# A nanobody against the PH domain of actin filament-associated protein 1-like 2

Our target was the PH domain of *Xenopus laevis* actin filament-associated protein 1-like 2.

Target sequence: ALETSNYLNVLINSQWKSRYCCIKDGQLHFYQDRNKTKNAAQPVSLIGCDIIPQPTQDHLYSFRILQNGEELATLEAKSSEDMGHWLGLLLLESG

Starting nanobody, numbered sequentially: DVQLQASGGGSVQAGGSLRLSCVASQNLSSRVVVGWYRQVPGSQRERVALIVDDRTKYAGSVEGRFTISRDNAKNSIYLQMNNLKPEDSAVYYCRALLLRDYWGQGTQVTVSS

In silico complex, binder last:
Amino acid sequence: ALETSNYLNVLINSQWKSRYCCIKDGQLHFYQDRNKTKNAAQPVSLIGCDIIPQPTQDHLYSFRILQNGEELATLEAKSSEDMGHWLGLLLLESG
Amino acid sequence: DVQLQASGGGSVQAGGSLRLSCVASQNLSSRVVVGWYRQVPGSQRERVALIVDDRTKYAGSVEGRFTISRDNAKNSIYLQMNNLKPEDSAVYYCRALLLRDYWGQGTQVTVSS
């Protein structure tokens, strides 16, 4: 299985914060750093979610995870390629 | 900007096979998710198959009968459809999800009893 863990910027309380994000067991997990010793937010269930690109002038590689029209997370990848890969892996888990 | 051209649809008898093709206007890394969706008039598009990093996922209704594949040297994505049933009749659309959501124009598949 392909490892799906790396740092992403995550929008938390209207502030962008760097988090170590992992896809595991149909969920997206958020950790303070790659040691995974401290959870930084509630995991997001990916089942049935929409994964939506949302590039803006200031955040070209941002995307949202929605469930039933409600935003569960807004994230930003480091590059176009990194974003496309994250979108793909998240989409694969959302079914 | 990526353009996707879908082809390979047609009419077949139940139990038959078809192979759909989707050609991208530029090379897409295997790290980019691509897939096939289908739609009958009056219904929402439904996911049929996805592939990213050689990982695949299928709708339960087509698992074991359909196979998604990609050939990056030809900028192509395929859907091999075996043991076709009348309920597989639909317009099939290919998709690539990057900074924007890219869709092919669709190709009609019609399966008769």

Every structure and binding effect here was computed, not measured.

## The helical face and its edges

We began with tyrosine in place of Val52, in the binder's CDR2, and aspartate in place of Leu98, in CDR3. The valine had rested on the target's Leu92; the leucine had only grazed Pro53, Met83 and Leu87. The predicted consequence for complex formation was a gain, making this variant the incumbent, the design to build on.

Tyr52 hydrogen-bonded to the target's His85 and covered Gly88, Leu89 and Leu92, while Asp98 stayed peripheral. Binder Arg31 and Asp53 lost their hydrogen bonds to His85, but Arg47 and Arg95 gained salt bridges to target Asp50. The ring's wider coverage plausibly helped, though neither swap was tested alone.

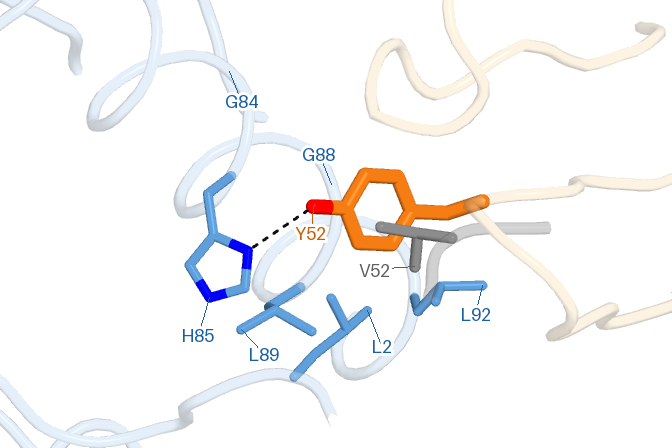
Tyrosine (orange) in place of Val52 (gray), with target His85, Gly88, Leu89 and Leu92 (blue). In every panel, a dashed line is a polar contact in that particular model; the description keeps to bonds found in a majority of the models.

Next came valine in place of Leu97 and aspartate in place of Leu99. The first leucine had touched the target's Ile51, Pro53 and Leu87, the second Tyr61, Ser80 and Met83. In this variant, modelled binding was weaker than in the incumbent. Val97 lost Ile51, and Asp99 hydrogen-bonded to Ser80 but lost Tyr61, suggesting that a polar contact could not repay the missing nonpolar surface.

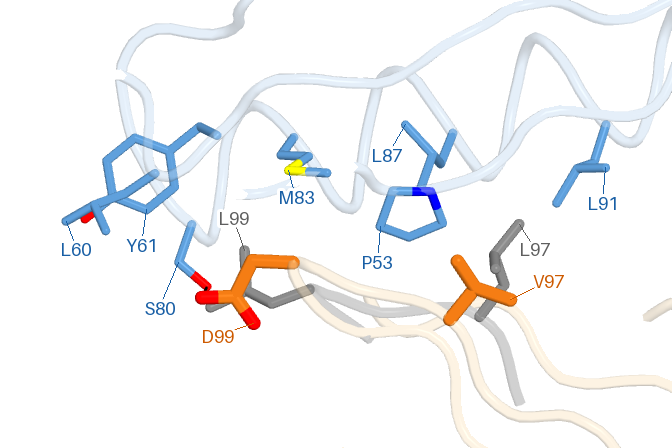
Valine in place of Leu97 and aspartate in place of Leu99, near target Pro53, Tyr61 and Ser80.

Then came tyrosine in place of Arg31 and threonine in place of Val33, both in CDR1, with lysine in place of Arg55. On the target, Arg31 had formed a salt bridge with Glu81, Val33 had touched Gly88 and Leu91, and Arg55 Leu2 and Leu92. Following these swaps, predicted binding was enhanced, and all three were kept. Tyr31 lay against Glu81 and hydrogen-bonded to target Ser80; Thr33 retained Leu91, and Lys55 Leu92. The ring may have helped, but the credit could not be divided.

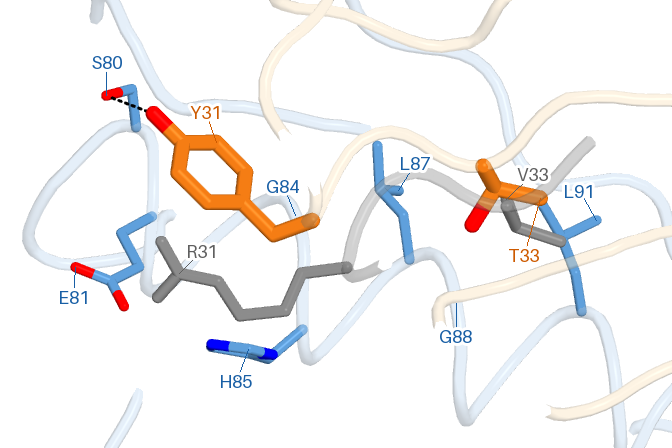
Tyrosine in place of Arg31 and threonine in place of Val33, near target Ser80, Glu81 and Leu91.

## The strand and neighbouring loop

Now consider valine in place of Tyr31 and tryptophan in place of Leu97. The tyrosine had contacted the target's Ser80 and Glu81, and the leucine, by then, only Leu91. Once these swaps were made, the computed interaction was strengthened, giving a new incumbent.

Val31 sat against target Glu81 and Gly84. Trp97 spanned target Pro53 and Leu91 and hydrogen-bonded to the backbone of Ile51. An indole offers both a broad face and a hydrogen-bond donor, which probably suited this spot between strand and helix, though the valine may have contributed.

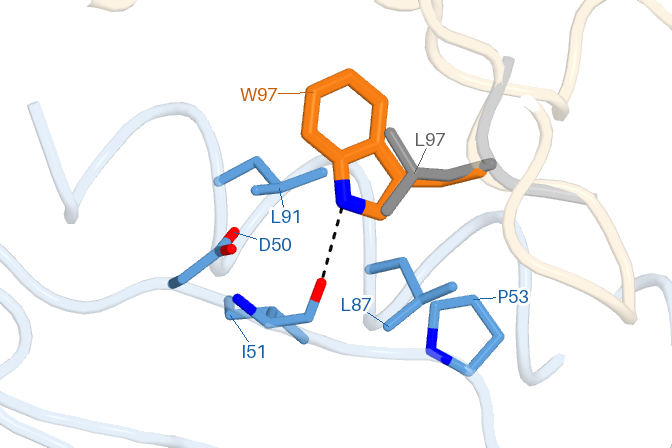
Tryptophan in place of Leu97, near target Ile51, Pro53 and Leu91.

Another variant put asparagine in place of Thr56, which had brushed target Leu92, and tyrosine in place of Leu99, which had met Tyr61 and Ser80. The expected effect on complex formation was negligible, so the incumbent stayed. Asn56 found no stable partner, and Tyr99 moved to target Pro55, perhaps an even trade.

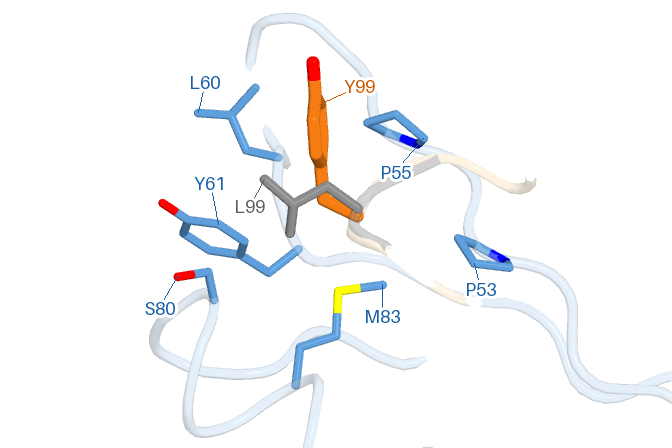
Tyrosine in place of Leu99, near target Pro55, Tyr61 and Ser80.

Tyrosine in place of Leu99 returned, with leucine in place of Lys55. Leu99 had touched target Tyr61 and Ser80, and the lysine Leu92. This variant was predicted to bind about as strongly as the incumbent. Tyr99 again found target Pro55, and Leu55 kept Leu92, suggesting that contact needed no charge.

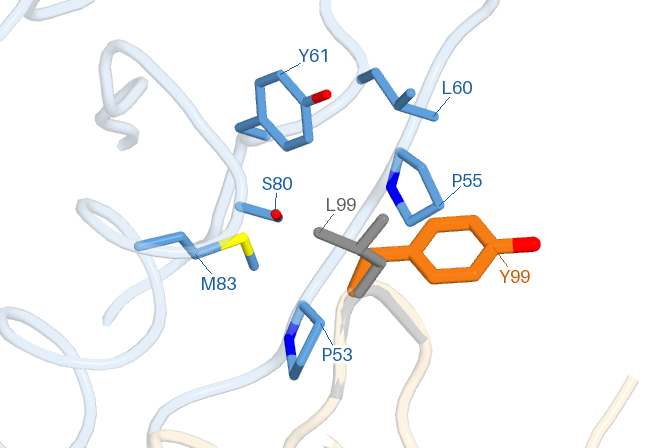
Tyrosine in place of Leu99, beside target Pro55, Leu60 and Tyr61.

What about leucine in place of Val31 and isoleucine in place of Leu99? The originals had covered target Glu81 and Gly84, and Tyr61 and Ser80, respectively. Modelled binding was essentially unaltered. Leu31 lost Gly84, while Ile99 added target Pro55 and Leu60, so wider contact brought no evident benefit.

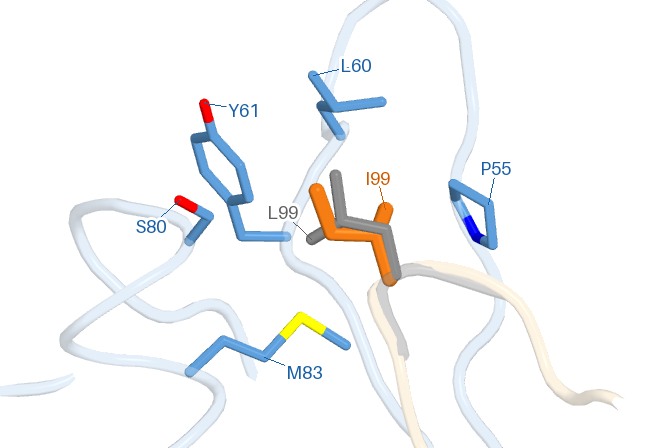
Isoleucine in place of Leu99, near target Pro55, Leu60, Tyr61 and Ser80.

Next were asparagine in place of Asp98, which had skimmed target Pro53, Met83 and Leu87, and glycine in place of Leu99, the partner of Tyr61 and Ser80. With these swaps made, the predicted interaction was severely undermined. Both new residues scarcely reached the target, and binder Trp97 lost its hydrogen bond. Glycine probably removed packing and loosened CDR3, although asparagine may have shared the blame.

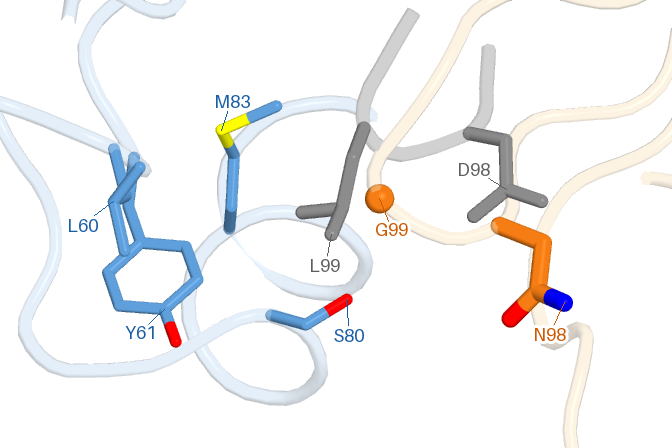
Asparagine in place of Asp98 and glycine in place of Leu99, near target Tyr61, Ser80 and Met83.

Then we had asparagine in place of Thr33, valine in place of Leu99 and tyrosine in place of Asp101. On the target, Thr33 had touched Leu91, Leu99 Tyr61 and Ser80, and Asp101 Pro53. The computed consequence for complex formation was a large loss. Asn33 exchanged Leu91 for backbone hydrogen bonds to target Gly84 and Gly88, Val99 kept both partners, and Tyr101 added target Ile52. These contacts did not readily explain the drop.

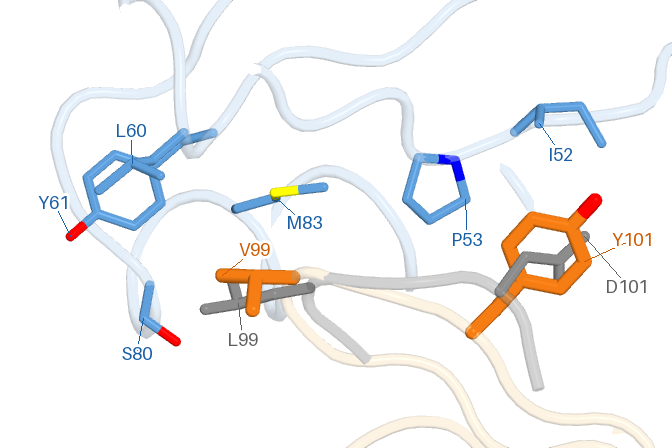
Valine in place of Leu99 and tyrosine in place of Asp101, near target Ile52, Pro53 and Tyr61.

Isoleucine in place of Leu99 came again, with lysine in place of Arg100. The leucine had met target Tyr61 and Ser80, the arginine Pro55. Here, expected binding was about as strong as the incumbent's. Those contacts survived, as one might expect of conservative swaps, and Ile99 also reached Pro55.

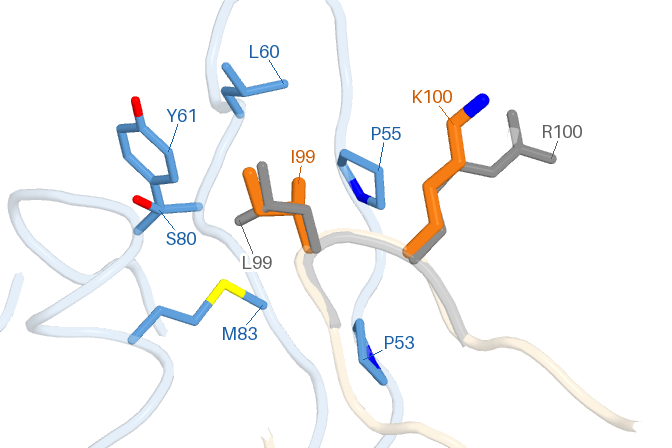
Isoleucine in place of Leu99 and lysine in place of Arg100, near target Pro55 and Tyr61.

Now take arginine in place of Lys57 and alanine in place of Trp97. The originals had hydrogen-bonded to the target's backbone, at Leu92 and Ile51 respectively. Following these swaps, predicted binding was reduced. Both bonds vanished; Arg57 still leaned on Leu92, but Ala97 hardly reached target Leu87 and Leu91. Losing the indole was a plausible cause, though not isolated.

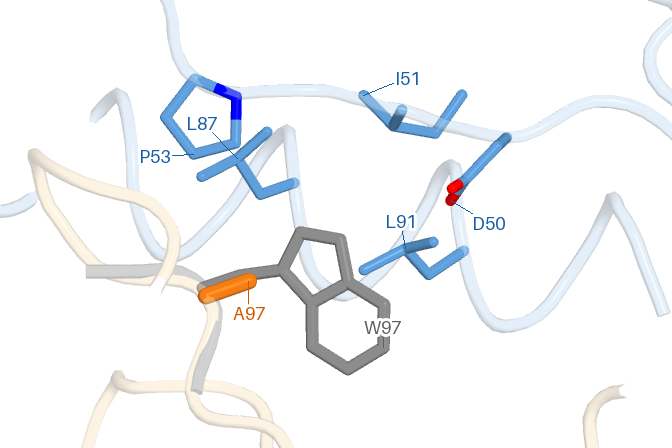
Alanine in place of Trp97, near target Ile51, Pro53 and Leu91.

Another variant combined glycine in place of Leu99 with asparagine in place of Asp101. The leucine had contacted target Tyr61 and Ser80, the aspartate Pro53. Once both were swapped, the modelled interaction was badly undermined. The binder could not be placed reliably, leaving no contacts to interpret, though a floppier CDR3 was again a possibility.

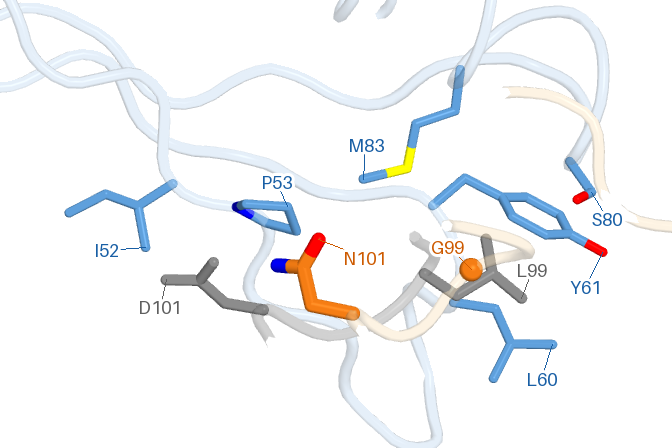
Glycine in place of Leu99 and asparagine in place of Asp101, near target Pro53 and Tyr61.

## Along the helix

Next came tyrosine in place of Val31, serine in place of Thr33 and leucine in place of Trp97. On the target, Val31 had touched Glu81 and Gly84, Thr33 Leu91, and Trp97 Ile51, Pro53 and Leu91. The predicted result for complex formation was a loss. Tyr31 spread along the helix, but Ser33 made only glancing contact, and Leu97 could not hydrogen-bond to Ile51. Those losses apparently outweighed any gain.

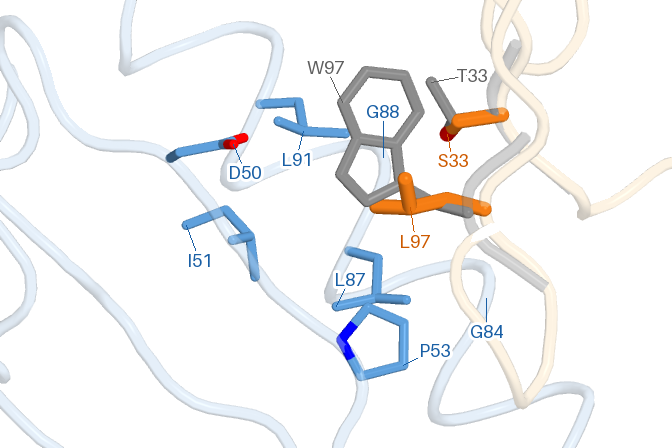
Serine in place of Thr33 and leucine in place of Trp97, near target Ile51, Leu87 and Leu91.

In CDR2, methionine went in place of Leu50, which had rested on target Leu91 and Leu92, and tyrosine in place of Thr56, which had grazed Leu92. This variant's computed binding roughly matched the incumbent's. Met50 covered both leucines, presumably because it was similarly nonpolar, and Tyr56 made no lasting contact.

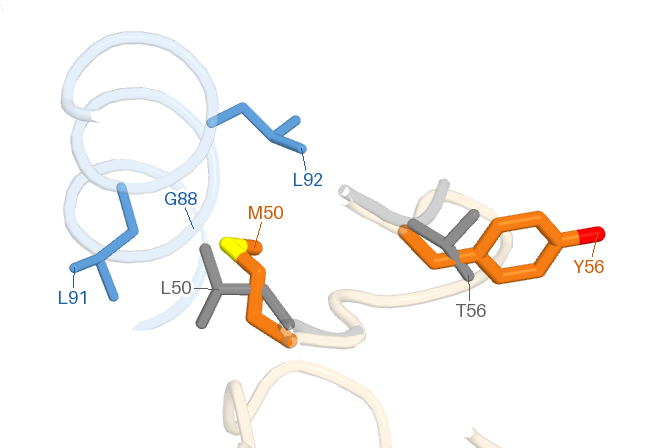
Methionine in place of Leu50 and tyrosine in place of Thr56, near target Leu91 and Leu92.

Then came threonine in place of Lys57, which had hydrogen-bonded to target Leu92, and tyrosine in place of Arg100, which had touched Pro55. Afterwards, predicted binding was little changed. Both newcomers touched the same partners, but the hydrogen bond was gone, suggesting it was dispensable.

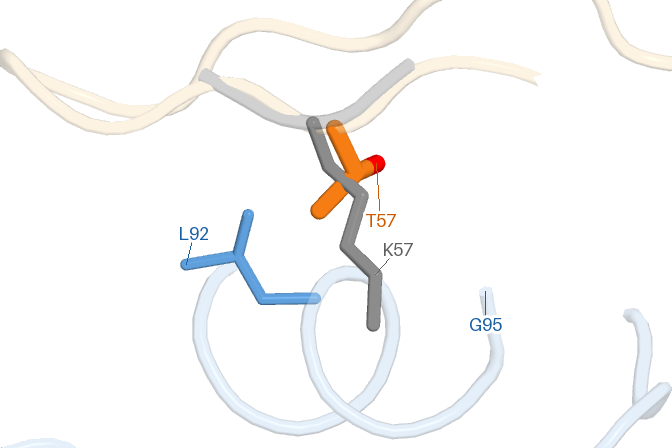
Threonine in place of Lys57, near target Leu92 and Gly95.

Consider tryptophan in place of Tyr52 and serine in place of Lys55. The tyrosine had engaged target His85, Gly88 and Leu89, the lysine Leu92. With these swaps, the modelled interaction was greatly weakened. No trustworthy arrangement emerged; perhaps the indole was too bulky against the helix, though serine could not be cleared.

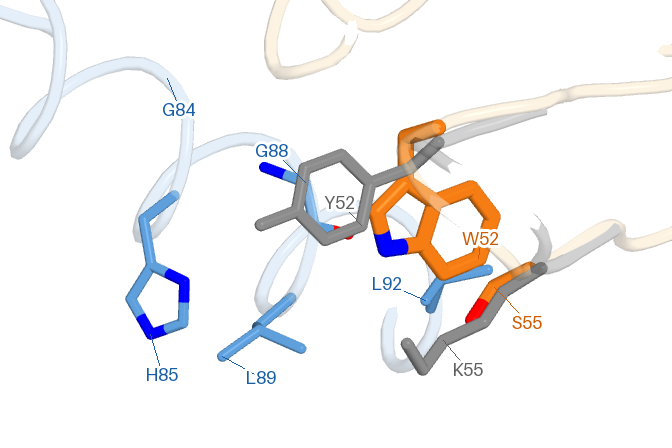
Tryptophan in place of Tyr52 and serine in place of Lys55, overlaid on the incumbent's pose near target His85 and Leu92.

## Across helix and loop

Another variant carried glutamine in place of both Tyr52 and Asp98, and valine in place of Arg100. On the target, Tyr52 had hydrogen-bonded to His85, Asp98 had brushed Pro53, Met83 and Leu87, and Arg100 had touched Pro55. The expected consequence for complex formation was a heavy loss. With no dependable structure, the missing ring was only a suspect.

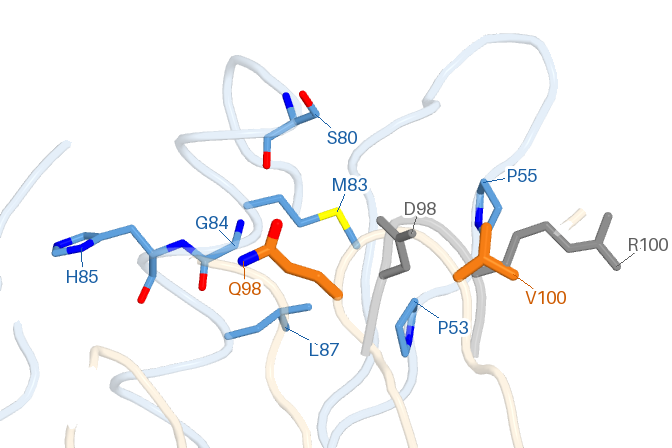
Glutamine in place of Asp98 and valine in place of Arg100, overlaid on the incumbent's pose near target Pro53, Pro55 and Met83.

Leucine in place of Tyr52 came with tyrosine in place of Leu99. Tyr52 had covered target His85, Gly88 and Leu89, and Leu99 Tyr61 and Ser80. In this variant, predicted binding was weaker than in the incumbent. Leu52 kept only Gly88, and Tyr99 shifted to target Pro55. Since Tyr99 had been tolerated twice, the likelier cause was the lost ring and hydrogen bond at binder position 52.

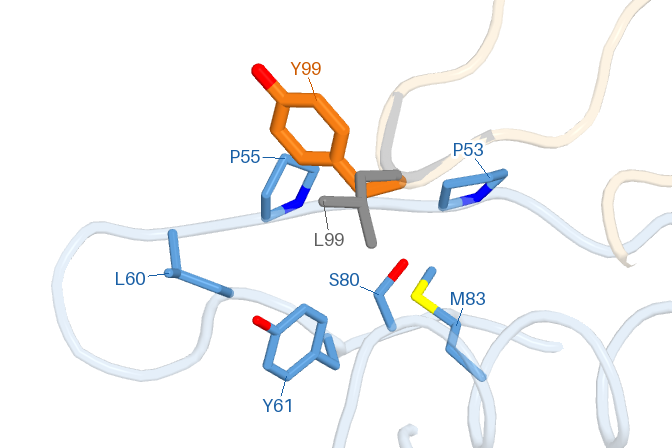
Tyrosine in place of Leu99, alongside target Pro55, Tyr61 and Ser80.

## The whole interface

The best design was the fourth variant, predicted to bind far better than the start. It carried forward Val31, Thr33, Tyr52, Lys55, Trp97 and Asp98.

Final sequence: DVQLQASGGGSVQAGGSLRLSCVASQNLSSVVTVGWYRQVPGSQRERVALIYDDKTKYAGSVEGRFTISRDNAKNSIYLQMNNLKPEDSAVYYCRAWDLRDYWGQGTQVTVSS

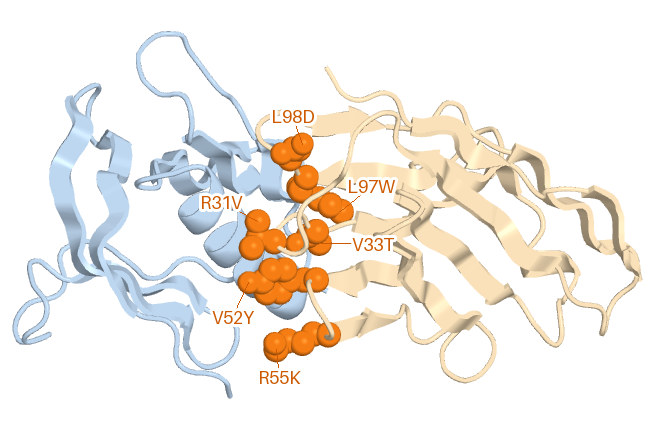
The final complex, target pale blue and binder pale orange, with side chains differing from the start as orange spheres.

So what did this target want? The predictions favored two hydrogen-bonding aromatic residues on the binder: Tyr52 against the target's helix at His85, and Trp97 reaching its strand at Ile51. They also favored a sizeable, largely nonpolar residue at binder position 99, whether leucine, isoleucine or tyrosine, and leucine or methionine at 50, over target Leu91 and Leu92. Binder Val31 and Thr33 lined the helix, while Arg47 and Arg95 supplied polar contacts but were never swapped. Binder positions 55, 56, 57 and 100 tolerated some variety.

Because swaps always came together, the warnings remained inferences. The predictions favored avoiding glycine or aspartate at 99, a smaller side chain at 97, and tryptophan, glutamine or leucine in place of Tyr52.